# Reading a Designed Interface on a Cupin Domain Protein

The most distinctive residue of this site is His48, which sits in a target loop between the positively charged Arg47 and the small, polar Ser49. The target is a cupin type-2 domain-containing protein from Pseudomonadota, and the binder is a minibinder of 65 residues. Nobody has measured binding here: the structures and the effects of every change are the output of a prediction model.

The target sequence is: MAKQATHYIWSDLPSEHLRGSITRRFVTSETVMVGEVKFRKGDTVPRHSHPNEQFTHVISGALKFAFGDEGEQEIVVGAGGIVVIPSGLPHSVEALEDTLEYDIFNPPRQDWIDPASGFLRG

The starting binder sequence is: MLTVEDVKEVLKEYNMDEYLAKGYSIEEYEEDGKTYYAVKDEEGYASAIAYLDEEGEIRLFNYNP

The predicted pose of the binder on its target:
């Protein structure tokens, strides 16, 4: 079969509520995932890491990242900004404003695609 | 056999080792005859799920964005 383009509309995709008021949804290809993530001011993601390389592009609002084992590198990413997070770099996030941002992962976040159980489904 | 101590060890691999000190809890549950551990925040949302895969390796699904 010839390769084909696939068109998605974000508002048609299922959205999942995470901790706080954070929501996410995603589209994935074989090699790249794009996640749409929305934060309300004050939402946090505590320090964690993953093997996927990540780009975070802030469309509106502002996110404060802390990177490294001790949170030693802090970067505030506002609207129009993009941060590149290398594979395995620990990071935490605080939303300084209500924020819309898109994450790009290579390889795709398998843990988002293929959850071990239905615990998070709701 | 997967234990709470095993889950704590794998959390270190994902740089999530301080979660328990921040008020997260580890909750054991069963689904389809398999045992899982949810790493839950104070609001009850799981940030990760630990389980044994078919090869007996400890896996952690990390749902943090």
């Amino acid at each position: 079969m010839a390769k084909q383009a696939t068109h998605y509309i974000w508002s048609d995709l299922p959205s999942e509520h995470l901790r706080g008021s954070i929501t996410r949804r995603f589209v994935t290809s074989e090699t790249v995932m794009v996640g749409e993530v929305k934060f309300r001011k004050g939402d946090t993601v505590p320090r964690h890491s993953h093997p996927n390389e990540q780009f975070t592009h802030v469309i509106s609002g502002a996110l404060k990242f802390a990177f490294g084992d001790e949170g030693e590198q802090e970067i505030v990413v506002g609207a129009g900004g993009i941060v590149v997070i290398p594979s395995g770099l620990p990071h935490s996030v605080e939303a300084l404003e209500d924020t819309l941002e898109y994450d790009i992962f290579n390889p795709p976040r398998q843990d988002w695609i293929d959850p071990a159980s239905g615990f998070l489904r709701g | 056999m997967l234990t709470v101590e095993d889950v704590k060890e794998v959390l270190k691999e994902y740089n999530m080792d301080e979660y328990l000190a921040k008020g997260y809890s580890i909750e054991e549950y069963e689904e389809d005859g398999k045992t899982y551990y949810a790493v839950k925040d104070e609001e009850g949302y799981a940030s990760a799920i630990a389980y044994l895969d078919e090869e007996g390796e400890i896996r952690l699904f990390n749902y943090n964005p």

In the starting model, the binder lays Asn15, Met16 and Asn64 against His48. Asp17 and Glu18 form salt bridges with Arg47, and Tyr24 and Asp41 reach Arg19. Elsewhere, Glu31 meets Ser117, while the strand around Phe61 and Asn62 runs past the target's Asp111. Each mutant below is built from the best design so far and compared with it.

## 1. E27S

The first substitution replaces a charged glutamate on the binder's first strand with a small, polar serine. Glu27 only grazes the target's Phe119.

With E27S as the mutant and the starting design as the reference, the two are predicted to be equivalent, so the start remains the best design so far. Ser27 has no lasting contact with the target, and Glu31 no longer packs against Ser117. The likely reason for the small effect is that Glu27 contributed little to begin with.

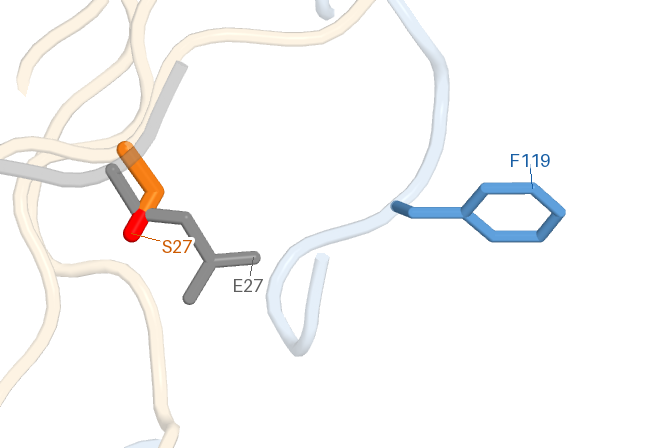
E27S beside the target's Phe119, with the old side chain in gray, the new one in orange and the target residue in blue. Each close-up shows one of several predicted models, with close polar atoms joined by dashes; some don't hold up in repeat predictions, and the text doesn't count them.

## 2. N62W

Asn62 lies on the binder's fourth strand. Its side chain hydrogen-bonds to the backbone of Ser49, and its own backbone bonds to Arg109 and Asp111. The substitution puts a large aromatic tryptophan in its place.

N62W in the binder is likely a much poorer binder than the best design so far, and it is set aside. The model cannot place the mutant on the target with confidence, so there are no new contacts to read. A plausible reason is size: tryptophan is far bulkier than the asparagine that fits here.

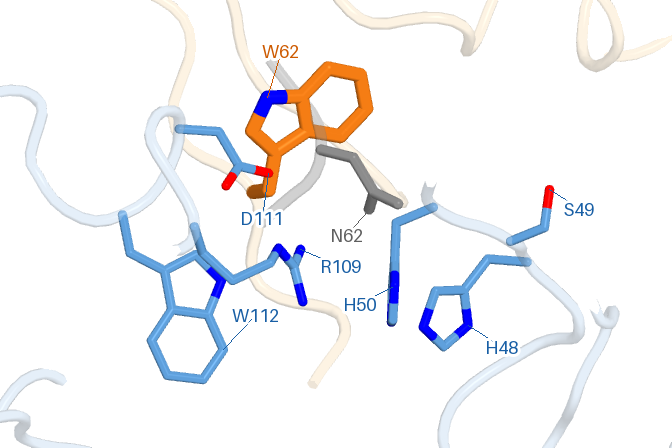
N62W near the target's His48, Ser49, His50, Arg109, Asp111 and Trp112.

## 3. D41Y, E43V and Y51H

Three substitutions arrive together. Asp41, in a loop, forms a salt bridge with Arg19; Glu43, in the same loop, lightly touches Gly20; and Tyr51, on the third strand, packs against Ala116. They become tyrosine, valine and histidine.

D41Y, E43V and Y51H together: a far worse binder, as predicted, and the best design so far stands. Again the model offers no trustworthy placement. D41Y removes a negative charge that faced Arg19, which may contribute, but the three changes cannot be separated.

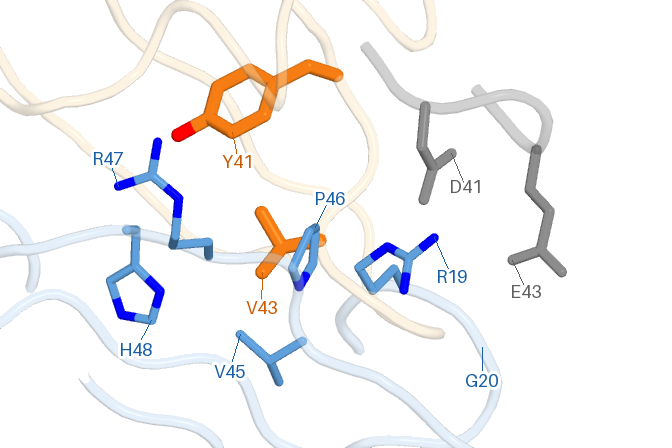
D41Y and E43V laid onto the earlier design's pose, near the target's Arg19, Gly20, Val45, Pro46, Arg47 and His48.

## 4. M16I and Y36F

This mutant pairs two modest-looking substitutions. Met16, in a loop, packs against His48, and Tyr36, on the second strand, packs against Ala116. Isoleucine keeps the first position nonpolar; phenylalanine keeps the second aromatic but drops its hydroxyl.

The M16I and Y36F variant is predicted to bind the target far worse, so it is not carried forward. No reliable placement emerges for it. The earlier contacts do not explain so large a drop from such conservative changes, and neither substitution can be singled out.

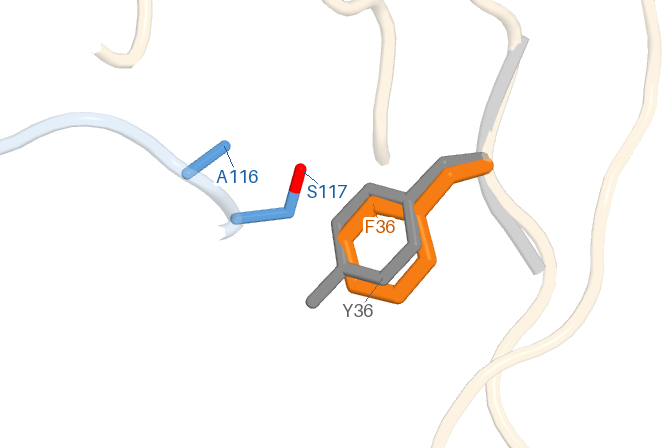
Y36F laid onto the earlier design's pose, near the target's Ala116 and Ser117.

## 5. F61N

Phe61, on the fourth strand, packs against the target's Asp111, Asp114, Pro115 and Ala116. The substitution trades this large, nonpolar ring for a smaller, polar asparagine.

According to the prediction, the F61N variant binds the target better than the best design so far, and it takes that title. Asn61 touches only Asp111, and neighboring Tyr63 stops packing on Pro115. In return, the backbones of Asn62 and Pro65 gain hydrogen bonds to Trp112 and His91. A polar side chain probably sits more comfortably beside the two aspartates.

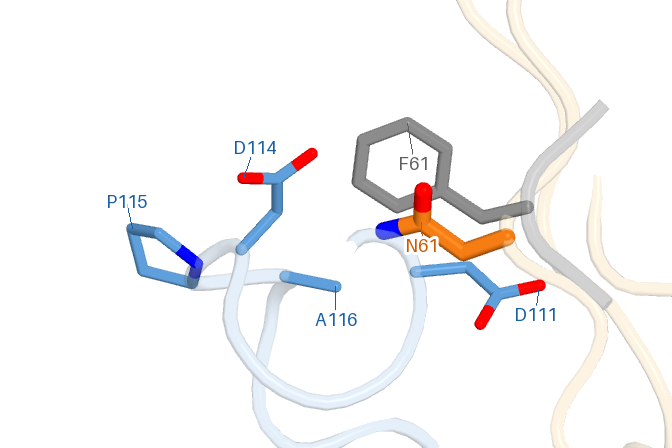
F61N near the target's Asp111, Asp114, Pro115 and Ala116.

## 6. E18D and I49V

Both substitutions shorten or trim a side chain while keeping its character. Glu18, on the second helix, forms a salt bridge with Arg47; aspartate keeps the negative charge. Ile49, on the third strand, packs against Phe119; valine is slightly smaller.

The binder bearing E18D and I49V is predicted to outperform the best design so far, and both changes are kept. Oddly, Asp18 now only skims Arg47, and Val49 has no lasting contact. The gains lie elsewhere: Tyr36 packs on Ala116, Asn61 hydrogen-bonds to the backbone of Asp114, and the backbone of Tyr63 bonds to Arg24. The direct contacts do not explain the improvement, and credit cannot be divided between the two.

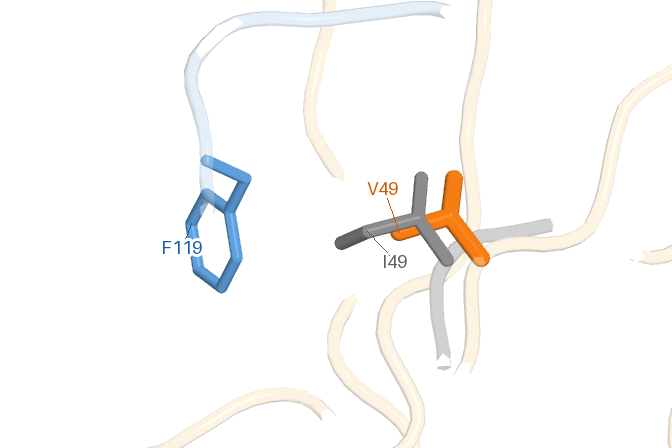
I49V near the target's Phe119.

## 7. Y19F

Tyr19, on the second helix, packs on Pro46 and Arg47 and hydrogen-bonds to the backbone of both. The substitution to phenylalanine removes only the hydroxyl group.

With Y19F as the mutant and the best design so far as the reference, the mutant is predicted to be worse, and it is dropped. Phe19 still packs on Pro46 but loses Arg47 and both hydrogen bonds. Some contacts appear elsewhere, including Tyr24 on Pro46, without making up the difference. Phenylalanine has no hydroxyl with which to replace those bonds, the likeliest reason for the decline.

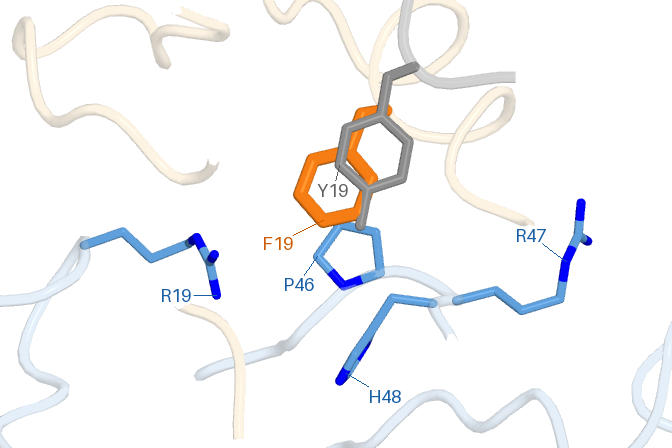
Y19F near the target's Arg19, Pro46, Arg47 and His48.

## 8. N64L

Asn64 sits in the loop near the binder's end. It packs on Val45 and His48, and its backbone hydrogen-bonds to Arg109. The substitution replaces its polar side chain with nonpolar leucine.

N64L in the binder is likely a better binder than the best design so far, and it becomes the new reference. Leu64 packs on Val45, Pro46 and His48, while its backbone bonds to His48 as well as Arg109. Farther away, Glu42 forms a salt bridge with Arg19, although Tyr45 loses its packing on Leu18 and Arg19. A nonpolar side chain plausibly suits Val45 and Pro46 better than a polar one.

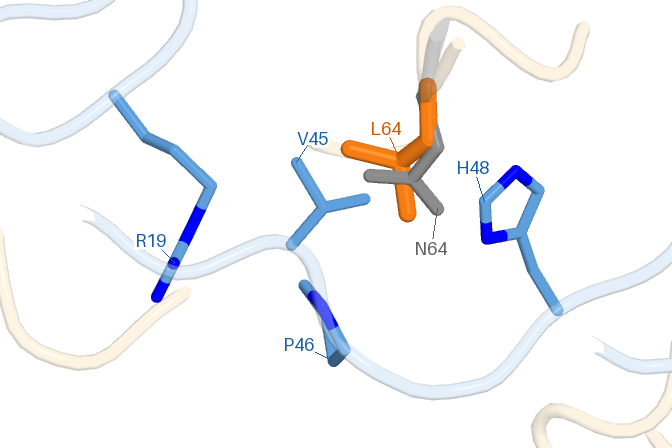
N64L near the target's Arg19, Val45, Pro46 and His48.

## 9. N15H

Asn15, in the loop after the first helix, packs on His48, Ser49 and Pro90 and hydrogen-bonds to Ser49. Histidine is larger and aromatic but can still form hydrogen bonds.

N15H: no change in binding, as predicted, so the best design so far is unchanged. His15 keeps all the old contacts and adds a hydrogen bond to Asp69. Elsewhere, however, Glu42 loses its salt bridge with Arg19. Such gains and losses may roughly cancel.

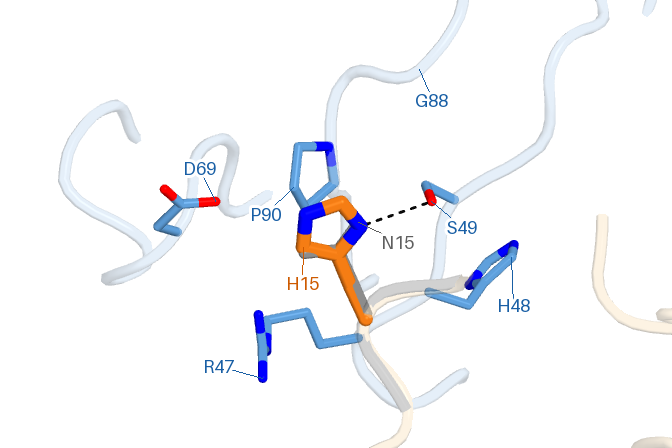
N15H near the target's Arg47, His48, Ser49, Asp69, Gly88 and Pro90.

## 10. Y45M

Tyr45, in a loop, now packs on the target's His17 and Arg121. The substitution exchanges its aromatic ring for methionine's flexible, nonpolar chain.

The Y45M variant is predicted to bind the target worse, and tyrosine stays for now. Met45 holds on to His17 but not Arg121. Val49 also stops packing on Ala116, though Glu31 and Tyr36 gain hydrogen bonds to target backbone. In this version of the binder, the lost contact with Arg121 may matter.

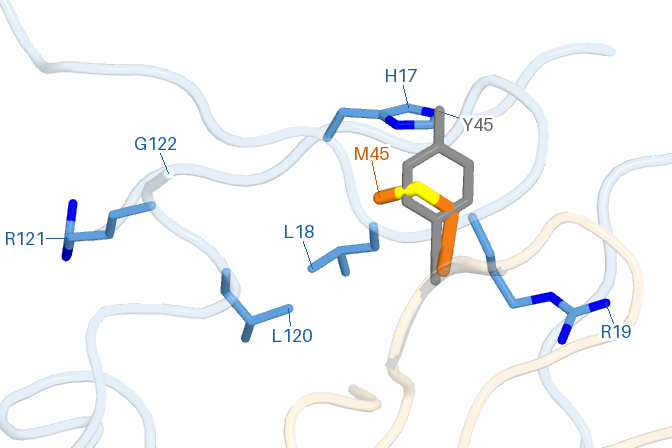
Y45M near the target's His17, Leu18, Arg19, Leu120, Arg121 and Gly122.

## 11. D17K, E42S and N62S

Here two acidic loop residues and a strand asparagine change at once. Asp17 forms a salt bridge with Arg47, and Glu42 forms one with Arg19. Asn62 hydrogen-bonds through its side chain to the backbone of Ser49, and through its own backbone to Arg109, Asp111 and Trp112. The replacements are lysine, serine and serine.

According to the prediction, the D17K, E42S and N62S variant binds the target far worse than the best design so far, and it is rejected. The model finds no dependable placement. Lysine would set a positive charge near Arg47, where like charges repel, but the share of each substitution is unknown.

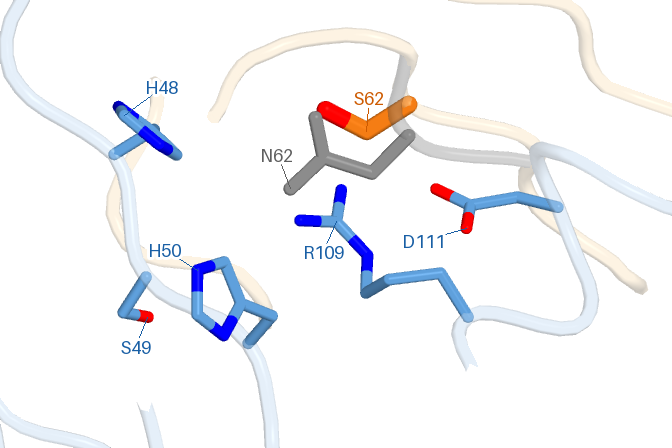
N62S near the target's His48, Ser49, His50, Arg109 and Asp111.

## 12. E31Q

Glu31, on the first strand, hydrogen-bonds to Ser117 and packs against it. Glutamine has nearly the same size but carries no charge.

The binder bearing E31Q is predicted to underperform the best design so far, so glutamate is retained. Gln31 makes no lasting contact with the target; the only gain is a backbone hydrogen bond from Asn15 to Arg47. With size nearly constant, the loss of negative charge is the likely cause.

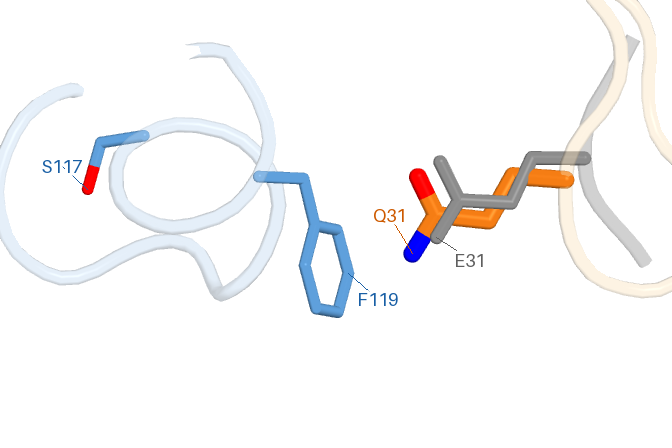
E31Q near the target's Ser117 and Phe119.

## 13. A46L and V49L

Two small nonpolar residues are enlarged. Ala46, in a loop, packs on Phe119; Val49, on the third strand, packs on Ala116 and Phe119. Both become leucine.

With A46L and V49L as the mutant and the best design so far as the reference, the mutant is predicted to be worse, and neither change is kept. Leu46 shifts to Leu120, and Leu49 touches only Ala116. Nearby, Glu31 and Tyr36 lose their packing on Ser117 and Ala116, and Glu43 loses its hydrogen bond to the backbone of Gly20. The added bulk may disturb this neighborhood, though which leucine does so is unclear.

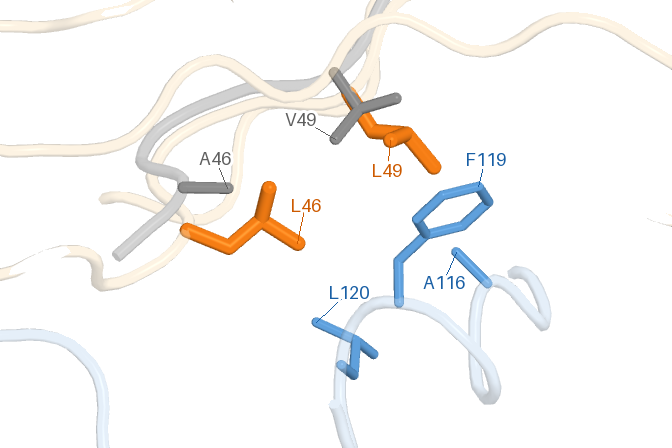
A46L and V49L near the target's Ala116, Phe119 and Leu120.

## 14. E31L, S47A and L64V

Glu31 again hydrogen-bonds to and packs on Ser117. Ser47, on the third strand, lightly touches Arg19. Leu64 packs on Val45, Pro46 and His48, with backbone bonds to His48 and Arg109. The three become leucine, alanine and valine.

E31L, S47A and L64V in the binder are together likely to make a much poorer binder than the best design so far, which remains in place. Leu31 only brushes Ala116, Ala47 has no lasting contact, and Val64 loses Pro46 and the bond to His48. Glu42 also loses its salt bridge with Arg19. Leucine cannot replace glutamate's hydrogen bond, a possible factor, but the substitutions are not isolated.

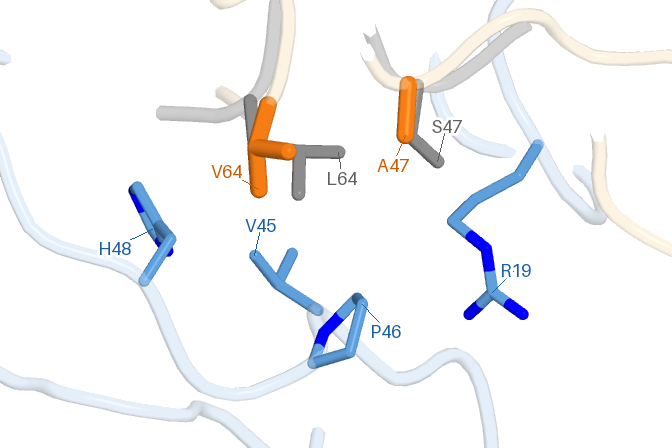
S47A and L64V near the target's Arg19, Val45, Pro46 and His48.

## 15. N15H, Y45M and S47I

Two familiar substitutions return with a new partner. Asn15 packs on His48, Ser49 and Pro90 and hydrogen-bonds to Ser49; Tyr45 packs on His17 and Arg121; Ser47 barely reaches Arg19. They become histidine, methionine and isoleucine.

N15H, Y45M and S47I together: a better binder, as predicted, and all three are carried forward. His15 keeps its earlier contacts and adds a backbone bond to Arg47. Met45 again keeps only His17, while Ile47 now packs on Arg19, as does Asp41. Isoleucine's larger side chain may help cover Arg19. Still, S47I was not tried alone, so the gain belongs to the combination.

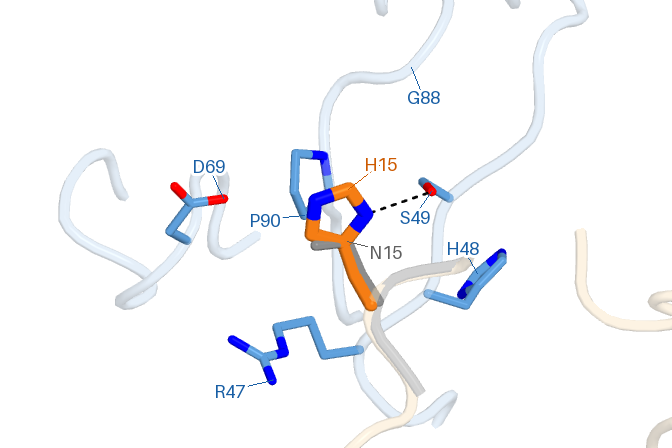
N15H near the target's Arg47, His48, Ser49, Asp69, Gly88 and Pro90.

## 16. Y29A, M45I and L64K

Tyr29, on the first strand, lightly touches Ser117. Met45 packs on His17. Leu64 packs on Val45, Pro46 and His48, with a backbone bond to Arg109. The substitutions are alanine, isoleucine and lysine.

The Y29A, M45I and L64K variant is predicted to bind the target far worse, and it goes no further. Ala29 makes no lasting contact, and Ile45 merely grazes Leu18. Lys64 keeps its packing and even adds a backbone bond to His48, but Glu31 loses its bond to Ser117 and Glu42 its salt bridge with Arg19. Lysine's charge may suit Val45 and Pro46 poorly, yet no single change can be blamed.

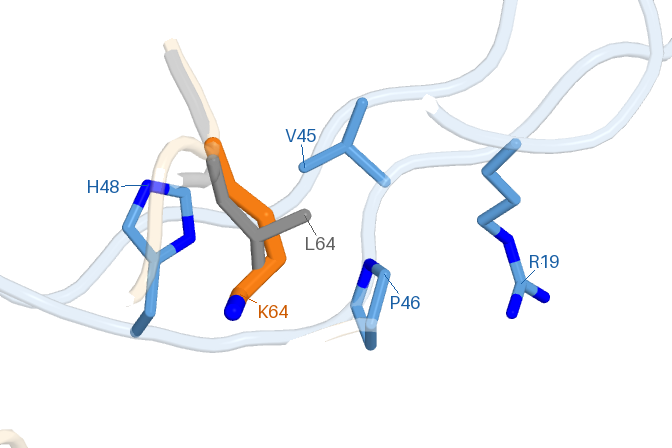
L64K near the target's Arg19, Val45, Pro46 and His48.

## 17. Y24E

Tyr24, in a loop, hydrogen-bonds to Arg19 and packs on Pro46. Glutamate offers a negative charge that could, in principle, attract Arg19, but it has no aromatic ring.

According to the prediction, the Y24E variant binds the target far worse than the best design so far, and tyrosine remains. Glu24 makes no lasting contact at all. Tyr19 loses its hold on Arg47, and Asp41 stops packing on Arg19. Losing the aromatic surface against Pro46 is a likely cause, one that an attractive charge does not offset.

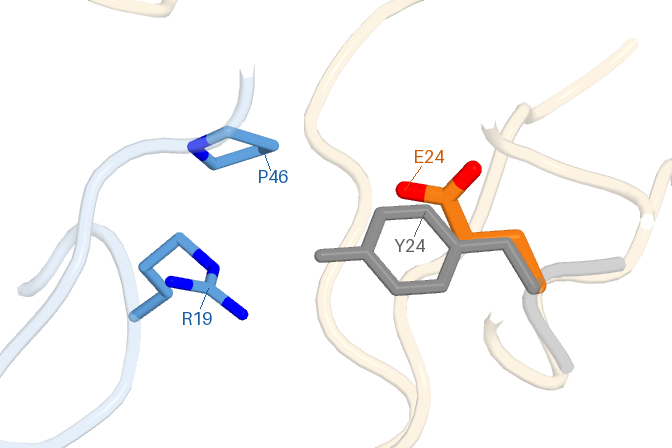
Y24E near the target's Arg19 and Pro46.

## 18. L64F

Leu64 still packs on Val45, Pro46 and His48, with its backbone bonded to Arg109. Phenylalanine is also nonpolar, but larger and aromatic.

The binder bearing L64F is predicted to underperform the best design so far, so leucine stays. Phe64 retains every one of those contacts and adds packing on Arg19. Meanwhile, Asp41 and Ile47 lose their packing on Arg19, and Asn62 loses its side-chain bond to the backbone of Ser49. The bulkier ring may crowd its neighbors.

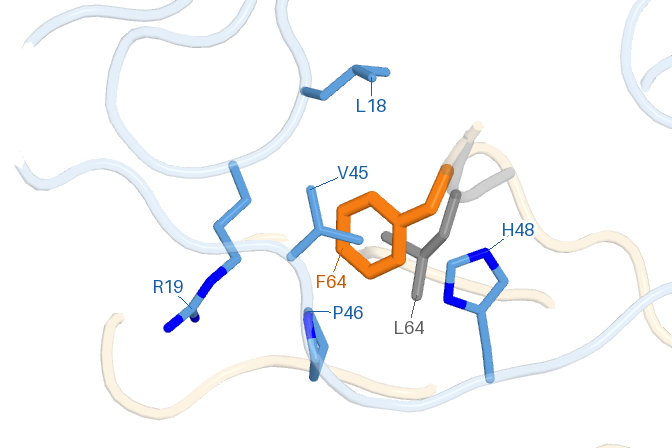
L64F near the target's Leu18, Arg19, Val45, Pro46 and His48.

## The overall best design

The best design overall is the mutant that added N15H, Y45M and S47I to the earlier F61N, E18D, I49V and N64L. It is predicted to bind far better than the start.

The final binder sequence is: MLTVEDVKEVLKEYHMDDYLAKGYSIEEYEEDGKTYYAVKDEEGMAIAVAYLDEEGEIRLNNYLP

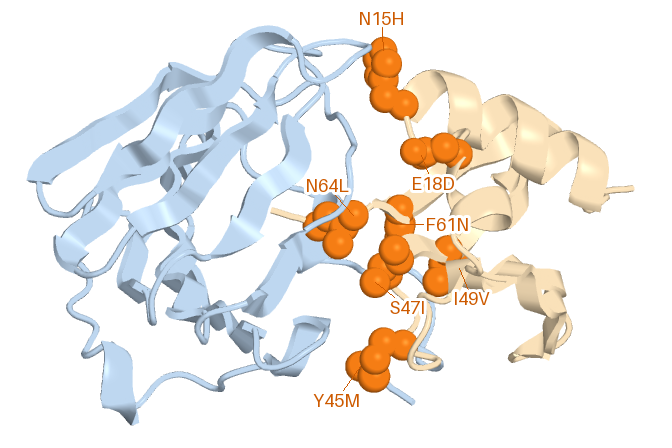
The whole final complex, with the target in pale blue, the binder in pale orange and the side chains that differ from the start shown as orange spheres.

## What this target wants from a binder

Around Arg47 and Pro46, the predictions favor tyrosine at binder positions 19 and 24. Position 19 needs its hydroxyl as well as its ring, and glutamate cannot stand in at position 24. Acidic residues at 17 and 18 face Arg47 in the final model, and those at 41 and 42 face Arg19. Keeping them is sensible, although changes at 17, 41 and 42 were tried only in groups.

Beside Ser117, position 31 favors glutamate: neutral glutamine is predicted to be worse, and leucine appeared only in a losing group. Position 62 favors asparagine, with tryptophan clearly disfavored and serine tested only in company. At position 61, beside Asp111, polar asparagine is favored over phenylalanine.

Position 64, against Val45, Pro46 and His48, wants a nonpolar side chain of leucine's size. Asparagine and phenylalanine both fare worse there, while valine and lysine fell within losing groups. Histidine at 15, methionine at 45 and isoleucine at 47 are favored as a set; methionine alone was unfavorable in an earlier version.

What to avoid, then, is bulk at position 62, lost charge at 31 and a lost ring at 24. Enlarging 46 and 49 together also looks unwise. Position 27 tolerates serine, while positions 16, 29, 36 and 51 remain unresolved because they changed only alongside others. The broader lesson is that more contacts at one residue do not guarantee a better predicted binder: the neighbors must keep theirs too.